# Side-chain changes in a minibinder against 30S ribosomal protein S3ae

The starting design was a 67-residue minibinder that laid one of its strands along a strand of the target, with a helix and several loops resting on the surface nearby. The target was 30S ribosomal protein S3ae from the DPANN group, possibly a single domain of it.

Target sequence: MAAKRKTTKMQKKKRWFNVVAPQEFKSVSLGETPALEPDNLKGRTFKLNLMTITKDMKKQSFSVKFRTTEVKGNDVHTELIRYEMGNVHVKRVVKKGKDKVDDSFVVQTKDGVKVRLKPLLITRNKVQNSVKTTLRKSVRELLQEQFKQKDYSQVVTALIRYELQSKIKSEMKKVYPLAFVEFRVFEKL

Starting design: QRKLYLYIYYYDDGDDDDDDDNVFRYPVSDLDFLTSERALRRFVRLLQKQYNDDDDYRVEVFLKEEQ

Predicted starting complex, target first:
Amino acid sequence: MAAKRKTTKMQKKKRWFNVVAPQEFKSVSLGETPALEPDNLKGRTFKLNLMTITKDMKKQSFSVKFRTTEVKGNDVHTELIRYEMGNVHVKRVVKKGKDKVDDSFVVQTKDGVKVRLKPLLITRNKVQNSVKTTLRKSVRELLQEQFKQKDYSQVVTALIRYELQSKIKSEMKKVYPLAFVEFRVFEKL
Amino acid sequence: QRKLYLYIYYYDDGDDDDDDDNVFRYPVSDLDFLTSERALRRFVRLLQKQYNDDDDYRVEVFLKEEQ
């Protein structure tokens, strides 16, 4: 749709700003976004495929959403606000002879940030419902404890480095061995 | 010299026609893990499909050469 406007004397040209990933992603350049002025960048969000950031083809089924935190010169700094797994990939990891166990809950970091988590667990074999219930409870308690000890930035680092997922997999051995652990959703509230 | 970019256009498709739409781009040269033009086109289709499932807004993904 063509823009509706009054006659004006002159329009300023948009400038391309460099969008910088959070430090948890090693502050790599994500790309560019245009704006007339730095103030126009406040609150913008960018949904990107994780593979473009990590250059790891195994991450193509994951997306991340970043939000602008501050503008320093020509650089737009961001924070992670959402990490999610695509539904197609969820279907591919649930194999015959295994059970999917998922949950949805909110936890709070040491610095007071609320995060919605939807962990996805795949058991090594079929399990009874009582085992699924125990797994859900144990994972929820583990993540509540892990988040109490960490600021949001530390939690994001643990997520991106697969440390949270590995911790879940390791600790849940005492309940039932898991073949696969990930987050369908990790979202800052 | 002309560069090929991958554009992501995040529509906020309300009644406000004068809004600056949120646009993001990165040069295709940064996507060196895609080893052929066919792989690049498949990736663009993948992104579009992933974004079509977003309930909050519409997203368009496309390639564009810039000067």
């Amino acid at each position: 749709m063509a823009a509706k406007r009054k006659t004006t004397k002159m329009q300023k040209k948009k400038r391309w700003f460099n969008v910088v990933a959070p430090q948890e992603f090693k502050s790599v350049s994500l790309g560019e976004t245009p704006a007339l002025e730095p103030d126009n960048l406040k609150g913008r969000t960018f949904k990107l495929n994780l593979m473009t950031i990590t250059k790891d083809m195994k991450k193509q089924s994951f997306s991340v959403k970043f939000r602008t935190t501050e503008v320093k010169g020509n650089d737009v700094h961001t924070e992670l606000i959402r990490y999610e797994m695509g539904n197609v990939h969820v279907k591919r990891v649930v194999k015959k002879g295994k059970d999917k166990v998922d949950d949805s809950f909110v936890v709070q970091t040491k610095d007071g940030v609320k995060v919605r988590l939807k962990p996805l667990l795949i058991t090594r074999n079929k399990v009874q419902n009582s085992v699924k219930t125990t797994l859900r409870k144990s994972v929820r308690e583990l993540l509540q404890e892990q988040f109490k000890q960490k600021d949001y930035s530390q939690v994001v680092t643990a997520l991106i480095r697969y440390e949270l997922q590995s911790k879940i997999k390791s600790e849940m051995k005492k309940v039932y061995p898991l073949a696969f652990v990930e987050f369908r959703v990790f979202e800052k509230l | 010299q002309r560069k090929l970019y991958l554009y992501i256009y995040y529509y906020d498709d309300g009644d406000d026609d004068d809004d600056d739409d949120n646009v993001f781009r990165y040069p295709v040269s940064d996507l060196d893990f895609l080893t052929s033009e066919r792989a690049l086109r498949r990736f663009v289709r993948l992104l579009q499909k992933q974004y079509n499932d977003d309930d909050d807004y519409r997203v368009e993904v496309f390639l564009k050469e810039e000067q």

All structures here were modeled, so every effect on binding is a prediction and none was measured.

On the binder's second strand, Arg25 paired with target Glu32, while Phe24 sat in a hydrophobic patch formed by target Val19, Leu30, Phe46 and Leu48. Binder Tyr10, Tyr51 and Asp54 surrounded target Lys47, and binder Phe33 and Phe43 covered target Met51 and Thr52. Each step began from the working design, meaning the best one up to that point.

## Step 1: Y51L

Binder Tyr51, in the helix, lay against target Lys47 and hydrogen-bonded to its backbone. Changing it to leucine was predicted to improve binding, and Y51L entered the working design.

Leu51 gave up the hydrogen bond but touched both Lys47 and Leu48 of the target. Elsewhere, binder Phe33 reached target Met57 and binder Tyr57 reached Lys47, while binder Leu46 left target Gln60. A compact hydrophobic side chain probably fitted this spot better than the ring.

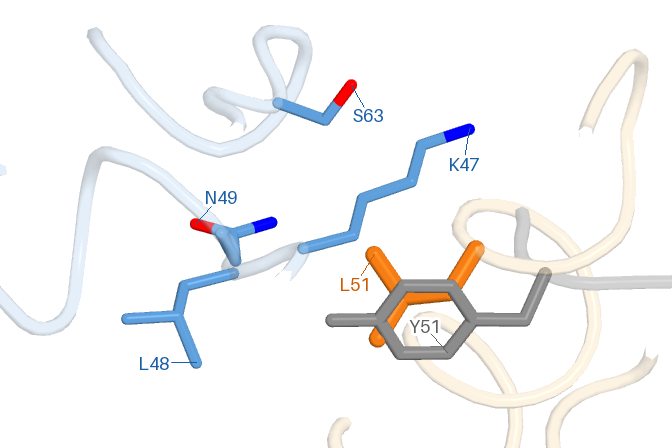
Y51L, with the old side chain in gray, the new one in orange, and target Lys47, Leu48, Asn49 and Ser63 in blue. The close-ups each come from a single predicted structure, whose polar contacts are dashed; a bond that most other predictions lack is treated as absent in the text.

## Step 2: Y26I

Isoleucine replaced binder Tyr26, a second-strand residue that rested on target Thr52. Predicted affinity rose, and the change was kept.

Ile26 only grazed target Leu30. Binder Phe24 added a contact with target Glu32, and binder Phe33 lost target Met57. These shifts explain little, though a β-branched residue may have favored the strand conformation.

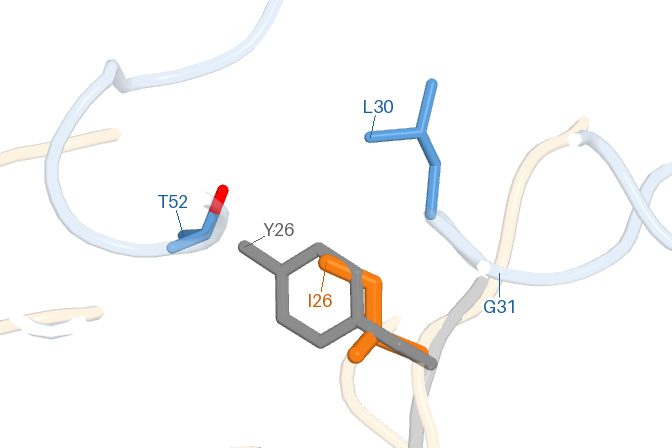
Y26I beside target Leu30, Gly31 and Thr52.

## Step 3: D56Q

Asp56, in a binder loop, formed a salt bridge with target Lys65 and was changed to glutamine. Predicted affinity stayed about level, so the working design kept aspartate.

Gln56 made only light contact with Lys65. Binder Tyr57 lost that lysine, while binder Asn22 gained target Phe46. The salt bridge apparently contributed little, as is common for ion pairs in loops.

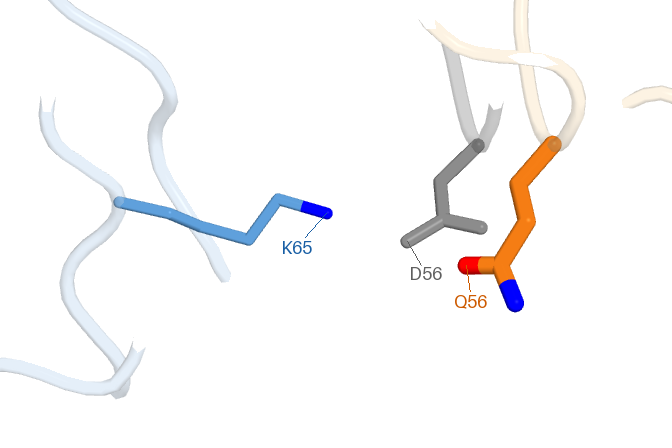
D56Q with target Lys65.

## Step 4: F43L and D54Q

Binder Phe43, on the helix against target Asn49, Met51 and Thr52, became leucine. Binder Asp54, a loop residue salt-bridged to target Lys47, became glutamine. Together they were expected to have little effect on affinity and were not adopted.

Leu43 merely brushed Met51 and Thr52, while Gln54 lay against Lys47 and hydrogen-bonded to target Glu84. A gain may have offset a loss, or both changes may have been nearly neutral.

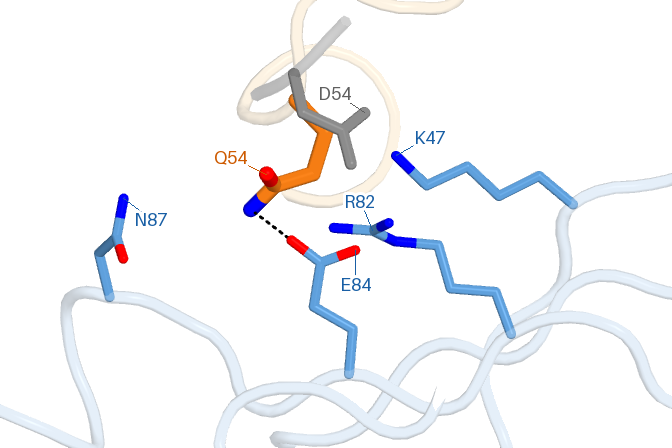
D54Q among target Lys47, Arg82, Glu84 and Asn87.

## Step 5: F24N and F33Y

Asparagine replaced binder Phe24 in the target's hydrophobic patch, and tyrosine replaced binder Phe33, a loop residue touching target Met51, Thr52 and Lys55. The pair was predicted to destabilize the complex and was dropped.

Asn24 hydrogen-bonded to the backbone of target Leu30 and Glu32 but no longer reached Val19 or Leu48. Tyr33 lost Thr52, as did binder Leu31. Poorer coverage of the patch is a plausible cause, although this step did not separate the two changes.

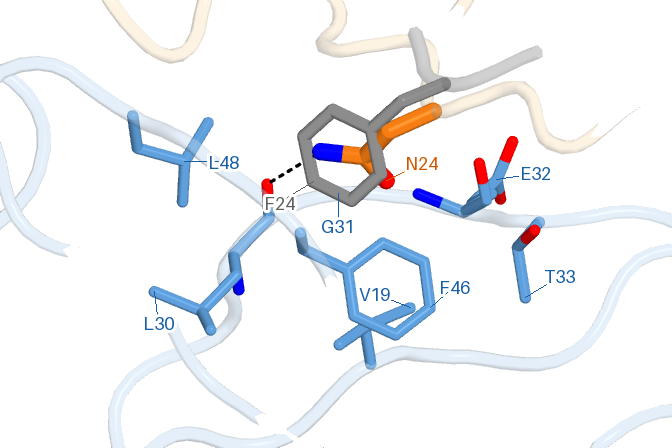
F24N with target residues including Val19, Leu30, Glu32, Phe46 and Leu48.

## Step 6: R25V

Binder Arg25 leaned on target Trp16 and held target Glu32 through both a backbone hydrogen bond and a salt bridge. With valine in its place, predicted affinity fell, and arginine stayed.

Val25 preserved the backbone pairing and the Trp16 contact but could not form the salt bridge, which was probably part of the cost. Binder Tyr7, Asp32 and Tyr57 also lost their contacts with target Trp16, Lys55 and Lys65, respectively.

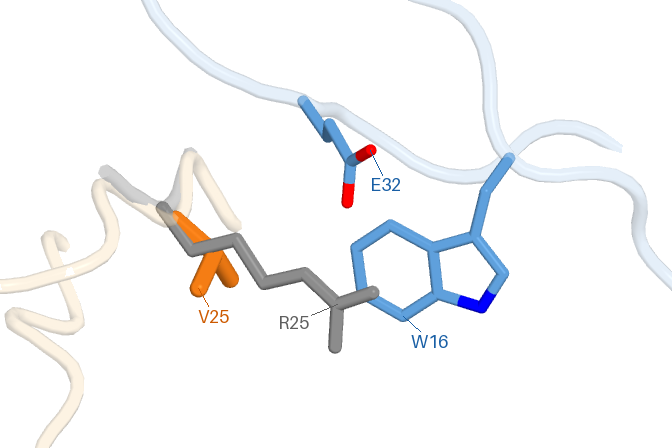
R25V next to target Trp16 and Glu32.

## Step 7: R25N

The same binder arginine, the partner of target Trp16 and Glu32, was next changed to asparagine. This was predicted to impair binding severely and was discarded.

The binder could not be placed reliably on the target, leaving no contacts to interpret. Asparagine is short, uncharged and poorly suited to strands, so it may have disturbed the backbone pairing as well as removing the charge.

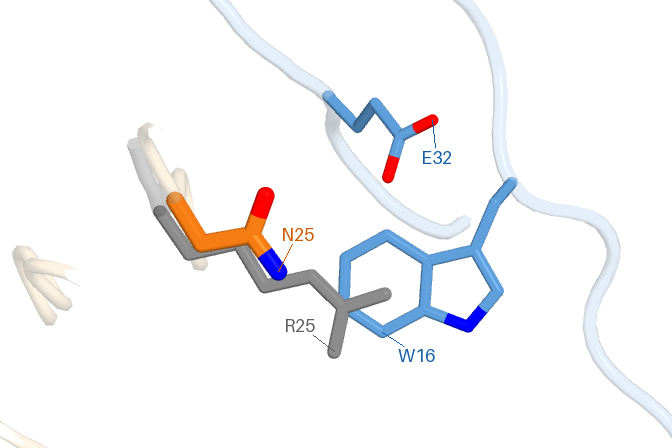
R25N, with target Trp16 and Glu32 drawn.

## Step 8: L51T

Binder Leu51, which had touched target Lys47 and Leu48 since step 1, became threonine. The change was expected to reduce affinity, so leucine remained.

Thr51 made no lasting contact with the target, although binder Phe33 regained target Met57. Threonine was probably too short to reach across the interface, and it is also less favorable in a helix.

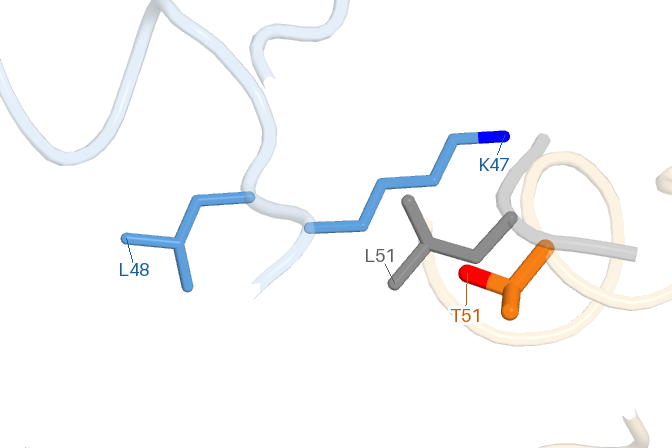
L51T facing target Lys47 and Leu48.

## Step 9: Q50I

From the binder helix, Gln50 hydrogen-bonded to target Asn49 and to the backbone of target Gln60. Isoleucine here left predicted affinity essentially unchanged and was not carried forward.

Ile50 rested against Asn49. Binder Phe43 and Leu46 gained target Met57 and Met51, respectively, while the loop bearing binder Leu31 and Phe33 lost contact with target Met51 and Thr52. New nonpolar contacts may have balanced the losses.

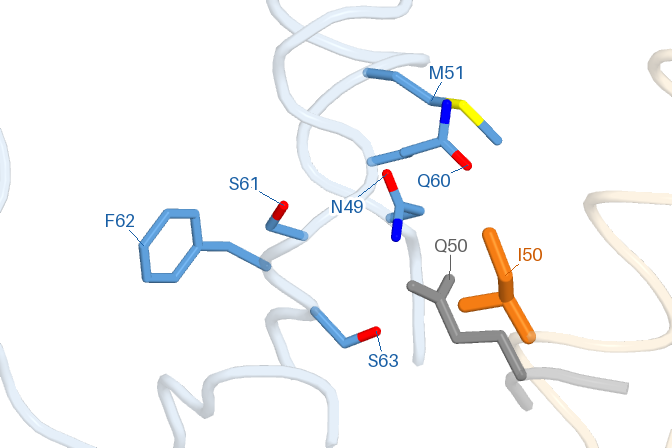
Q50I near target Asn49, Met51 and Gln60 through Ser63.

## Step 10: R25H

Histidine was placed at binder position 25, where arginine contacted target Trp16 and paired its charge with target Glu32. It was predicted to destabilize the complex, and the working design kept Arg25.

His25 retained the Trp16 contact and the backbone pairing, and it offered Glu32 a hydrogen bond in place of the salt bridge. Binder Tyr7 again lost Trp16. A mostly neutral ring seemed an incomplete substitute for a positive charge.

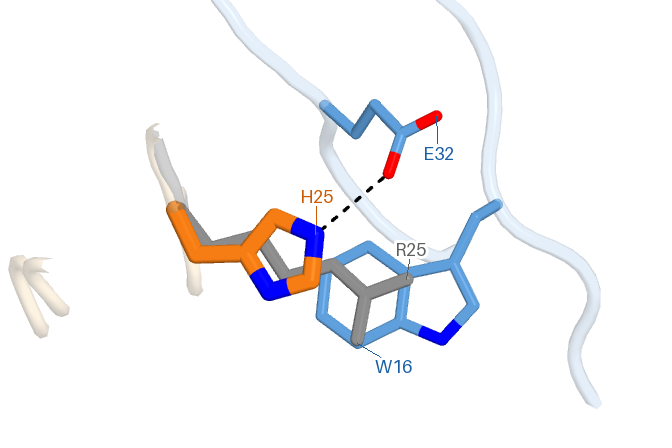
R25H alongside target Trp16 and Glu32.

## Step 11: F24S

Binder Phe24, which spanned target Val19, Leu30, Gly31, Glu32, Phe46 and Leu48, was changed to serine. Predicted affinity fell sharply, and the change was rejected.

Ser24 only skimmed target Glu32, Thr33 and Phe46, and binder Tyr10 no longer lay against target Phe46 and Lys47. A new salt bridge from binder Asp21 to target Lys14 did not make up the difference. The small polar side chain probably left the patch unfilled and loosened the neighboring contacts.

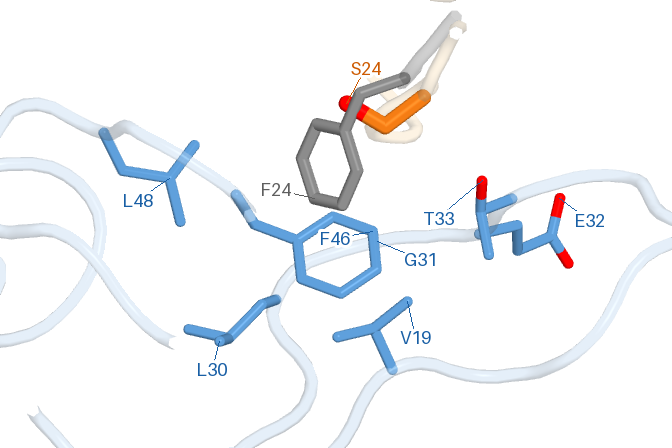
F24S with target residues including Val19, Leu30, Thr33, Phe46 and Leu48.

## Step 12: D55S

Serine replaced binder Asp55, a loop residue in glancing contact with target Lys47. No appreciable effect on binding was predicted, and the working design stood.

Ser55 touched Lys47 just as lightly, and binder Tyr57 lost its contact with that lysine. The position appeared too peripheral for its charge to matter much.

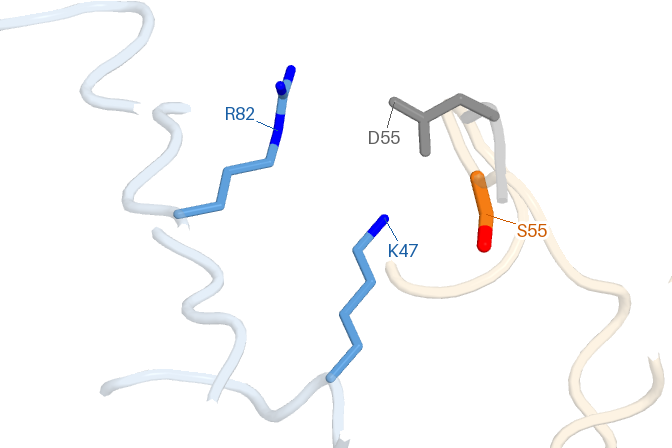
D55S near target Lys47 and Arg82.

## Step 13: Y57F

Binder Tyr57, in a loop, hydrogen-bonded to the side chain and backbone of target Thr45 and lay against target Lys47 and Lys65. Changing it to phenylalanine was expected to leave affinity about the same, and tyrosine was retained.

Lacking the hydroxyl, Phe57 lost the bonds to Thr45 and kept only a faint contact with Lys65, while binder Asp54 gained a salt bridge to Lys65. Either the hydrogen bonds were worth little or the new ion pair compensated.

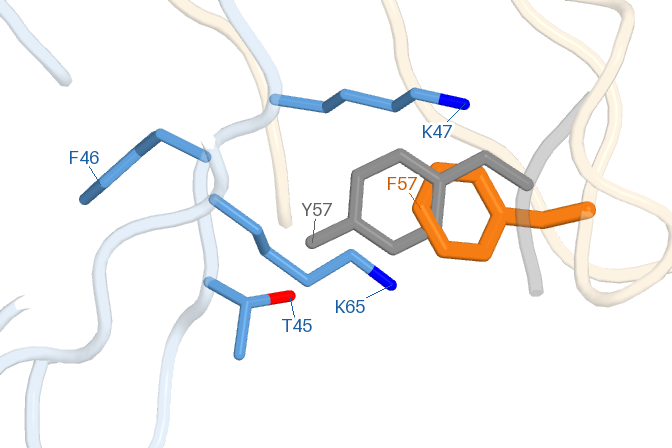
Y57F among target Thr45, Phe46, Lys47 and Lys65.

## Step 14: Y10V and D32K

Tyr10, on the binder's first strand, touched target Phe46 and Lys47 and hydrogen-bonded to the Lys47 backbone. It became valine, while binder Asp32, a loop residue salt-bridged to target Lys55, became lysine. The combination was predicted to impair binding and was set aside.

Neither new residue engaged the target consistently. Binder Leu51 also lost target Leu48, and binder Tyr57 no longer rested on target Lys47 and Lys65. The missing ring, the reversed charge or both could have been responsible.

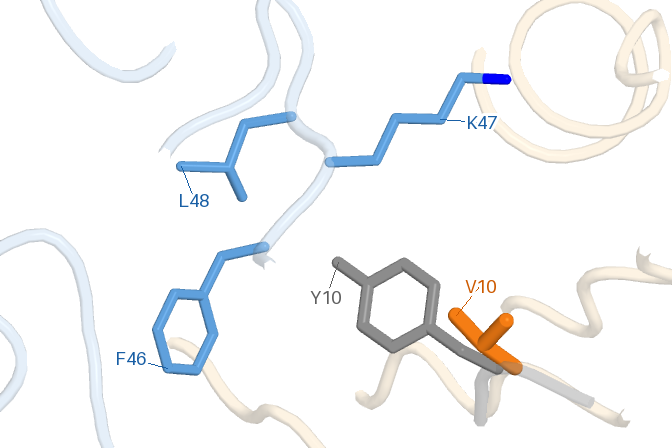
Y10V opposite target Phe46, Lys47 and Leu48.

## Step 15: R25Y

Binder Arg25, lying against target Trp16 and salt-bridged to target Glu32, was changed to tyrosine. This was expected to reduce affinity greatly and was not kept.

Tyr25 held the backbone pairing and the Trp16 contact without the salt bridge, and binder Tyr7 lost Trp16. Binder Gln50 and Asp54 gained target Ser63 and Lys65, respectively. Loss of the charge again seems a likely cause, but the contacts do not explain why tyrosine fared worse than valine.

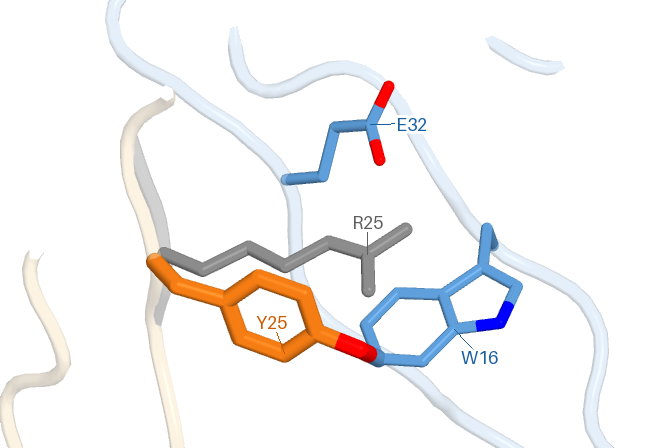
R25Y shown with target Trp16 and Glu32.

## Step 16: F24L and Y57Q

Leucine replaced binder Phe24 in the hydrophobic patch, and glutamine replaced binder Tyr57, which contacted target Thr45, Lys47 and Lys65. The pair was predicted to stabilize the complex, and both changes joined the working design.

Leu24 reached the same target residues as phenylalanine had, whereas Gln57 only brushed Thr45 and Lys65. Binder Asp21 settled against target Pro34 and formed a salt bridge with target Lys14. Binder Tyr7 lost target Trp16, and binder Leu31 and Phe43 lost target Thr52. Leucine may have filled the patch while allowing a more favorable fit nearby, but neither change can be credited alone.

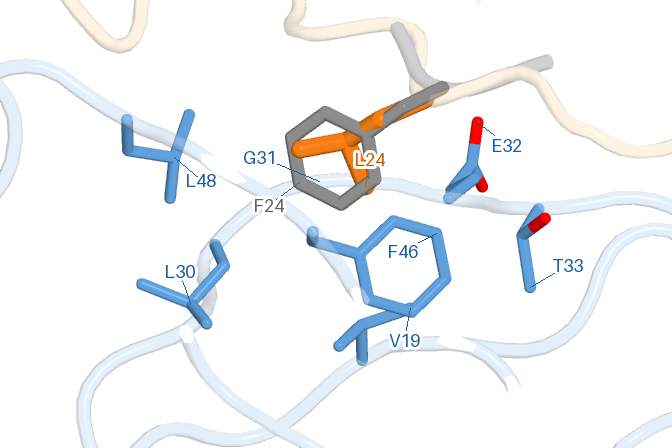
F24L with target residues including Val19, Leu30, Gly31, Phe46 and Leu48.

## Step 17: D20E

Asp20, in a binder loop without a persistent target contact, was lengthened to glutamate. Predicted affinity hardly moved, and aspartate stayed.

Glu20 just reached target Lys14, and binder Phe43 regained target Thr52. The approach to the lysine was probably too slight to matter.

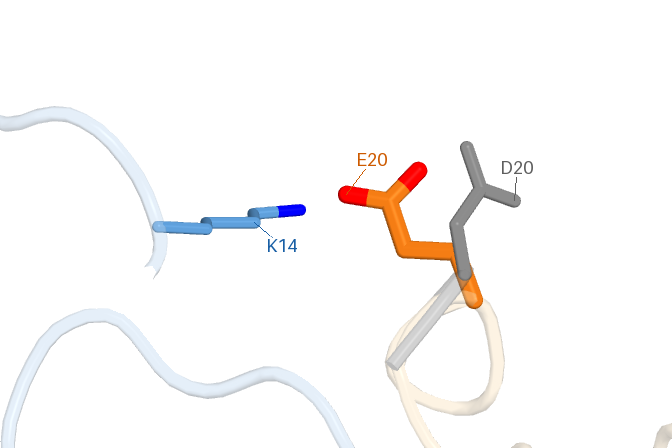
D20E near target Lys14.

## The final design: F24L, Y26I, Y51L and Y57Q

The best design overall was the working design from step 16. Its predicted affinity was far above that of the start, and its interface was modeled with confidence.

Final design: QRKLYLYIYYYDDGDDDDDDDNVLRIPVSDLDFLTSERALRRFVRLLQKQLNDDDDQRVEVFLKEEQ

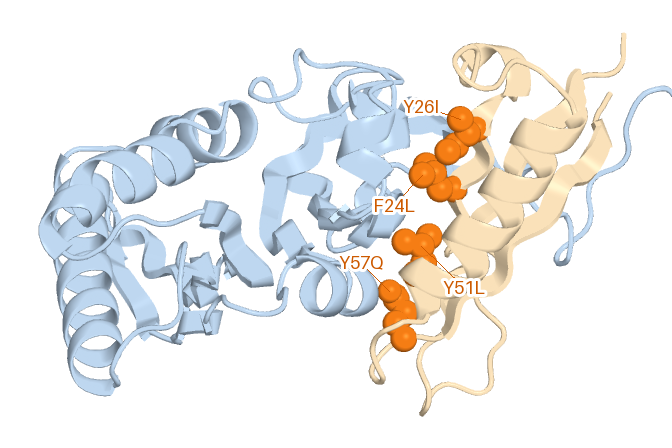
The whole final complex, with the target in pale blue, the binder in pale orange and the side chains changed by F24L, Y26I, Y51L and Y57Q as orange spheres.

## What this target wants from a binder

The predictions favored a binder strand paired with the target backbone at Glu32, carrying a sizable hydrophobic residue at position 24 and arginine at position 25. Leucine or phenylalanine at 24 covered target Val19, Leu30, Phe46 and Leu48. Arginine combined contact with target Trp16 and a salt bridge to Glu32, and every replacement tried lowered predicted affinity. At binder position 26, isoleucine was preferred to tyrosine despite making little contact.

Around target Phe46, Lys47 and Leu48, the models favored leucine at binder position 51 over tyrosine or threonine. They also supported keeping binder Tyr10 there and binder Asp32 opposite target Lys55, although those two were only changed together. Binder positions 20, 43, 50 and 54 through 57 tolerated the changes tried, even when hydrogen bonds or salt bridges were lost.

The predictions argued against small polar residues at binder positions 24 and 51, against giving up the positive charge at 25, and against shrinking Tyr10 while reversing the charge at 32.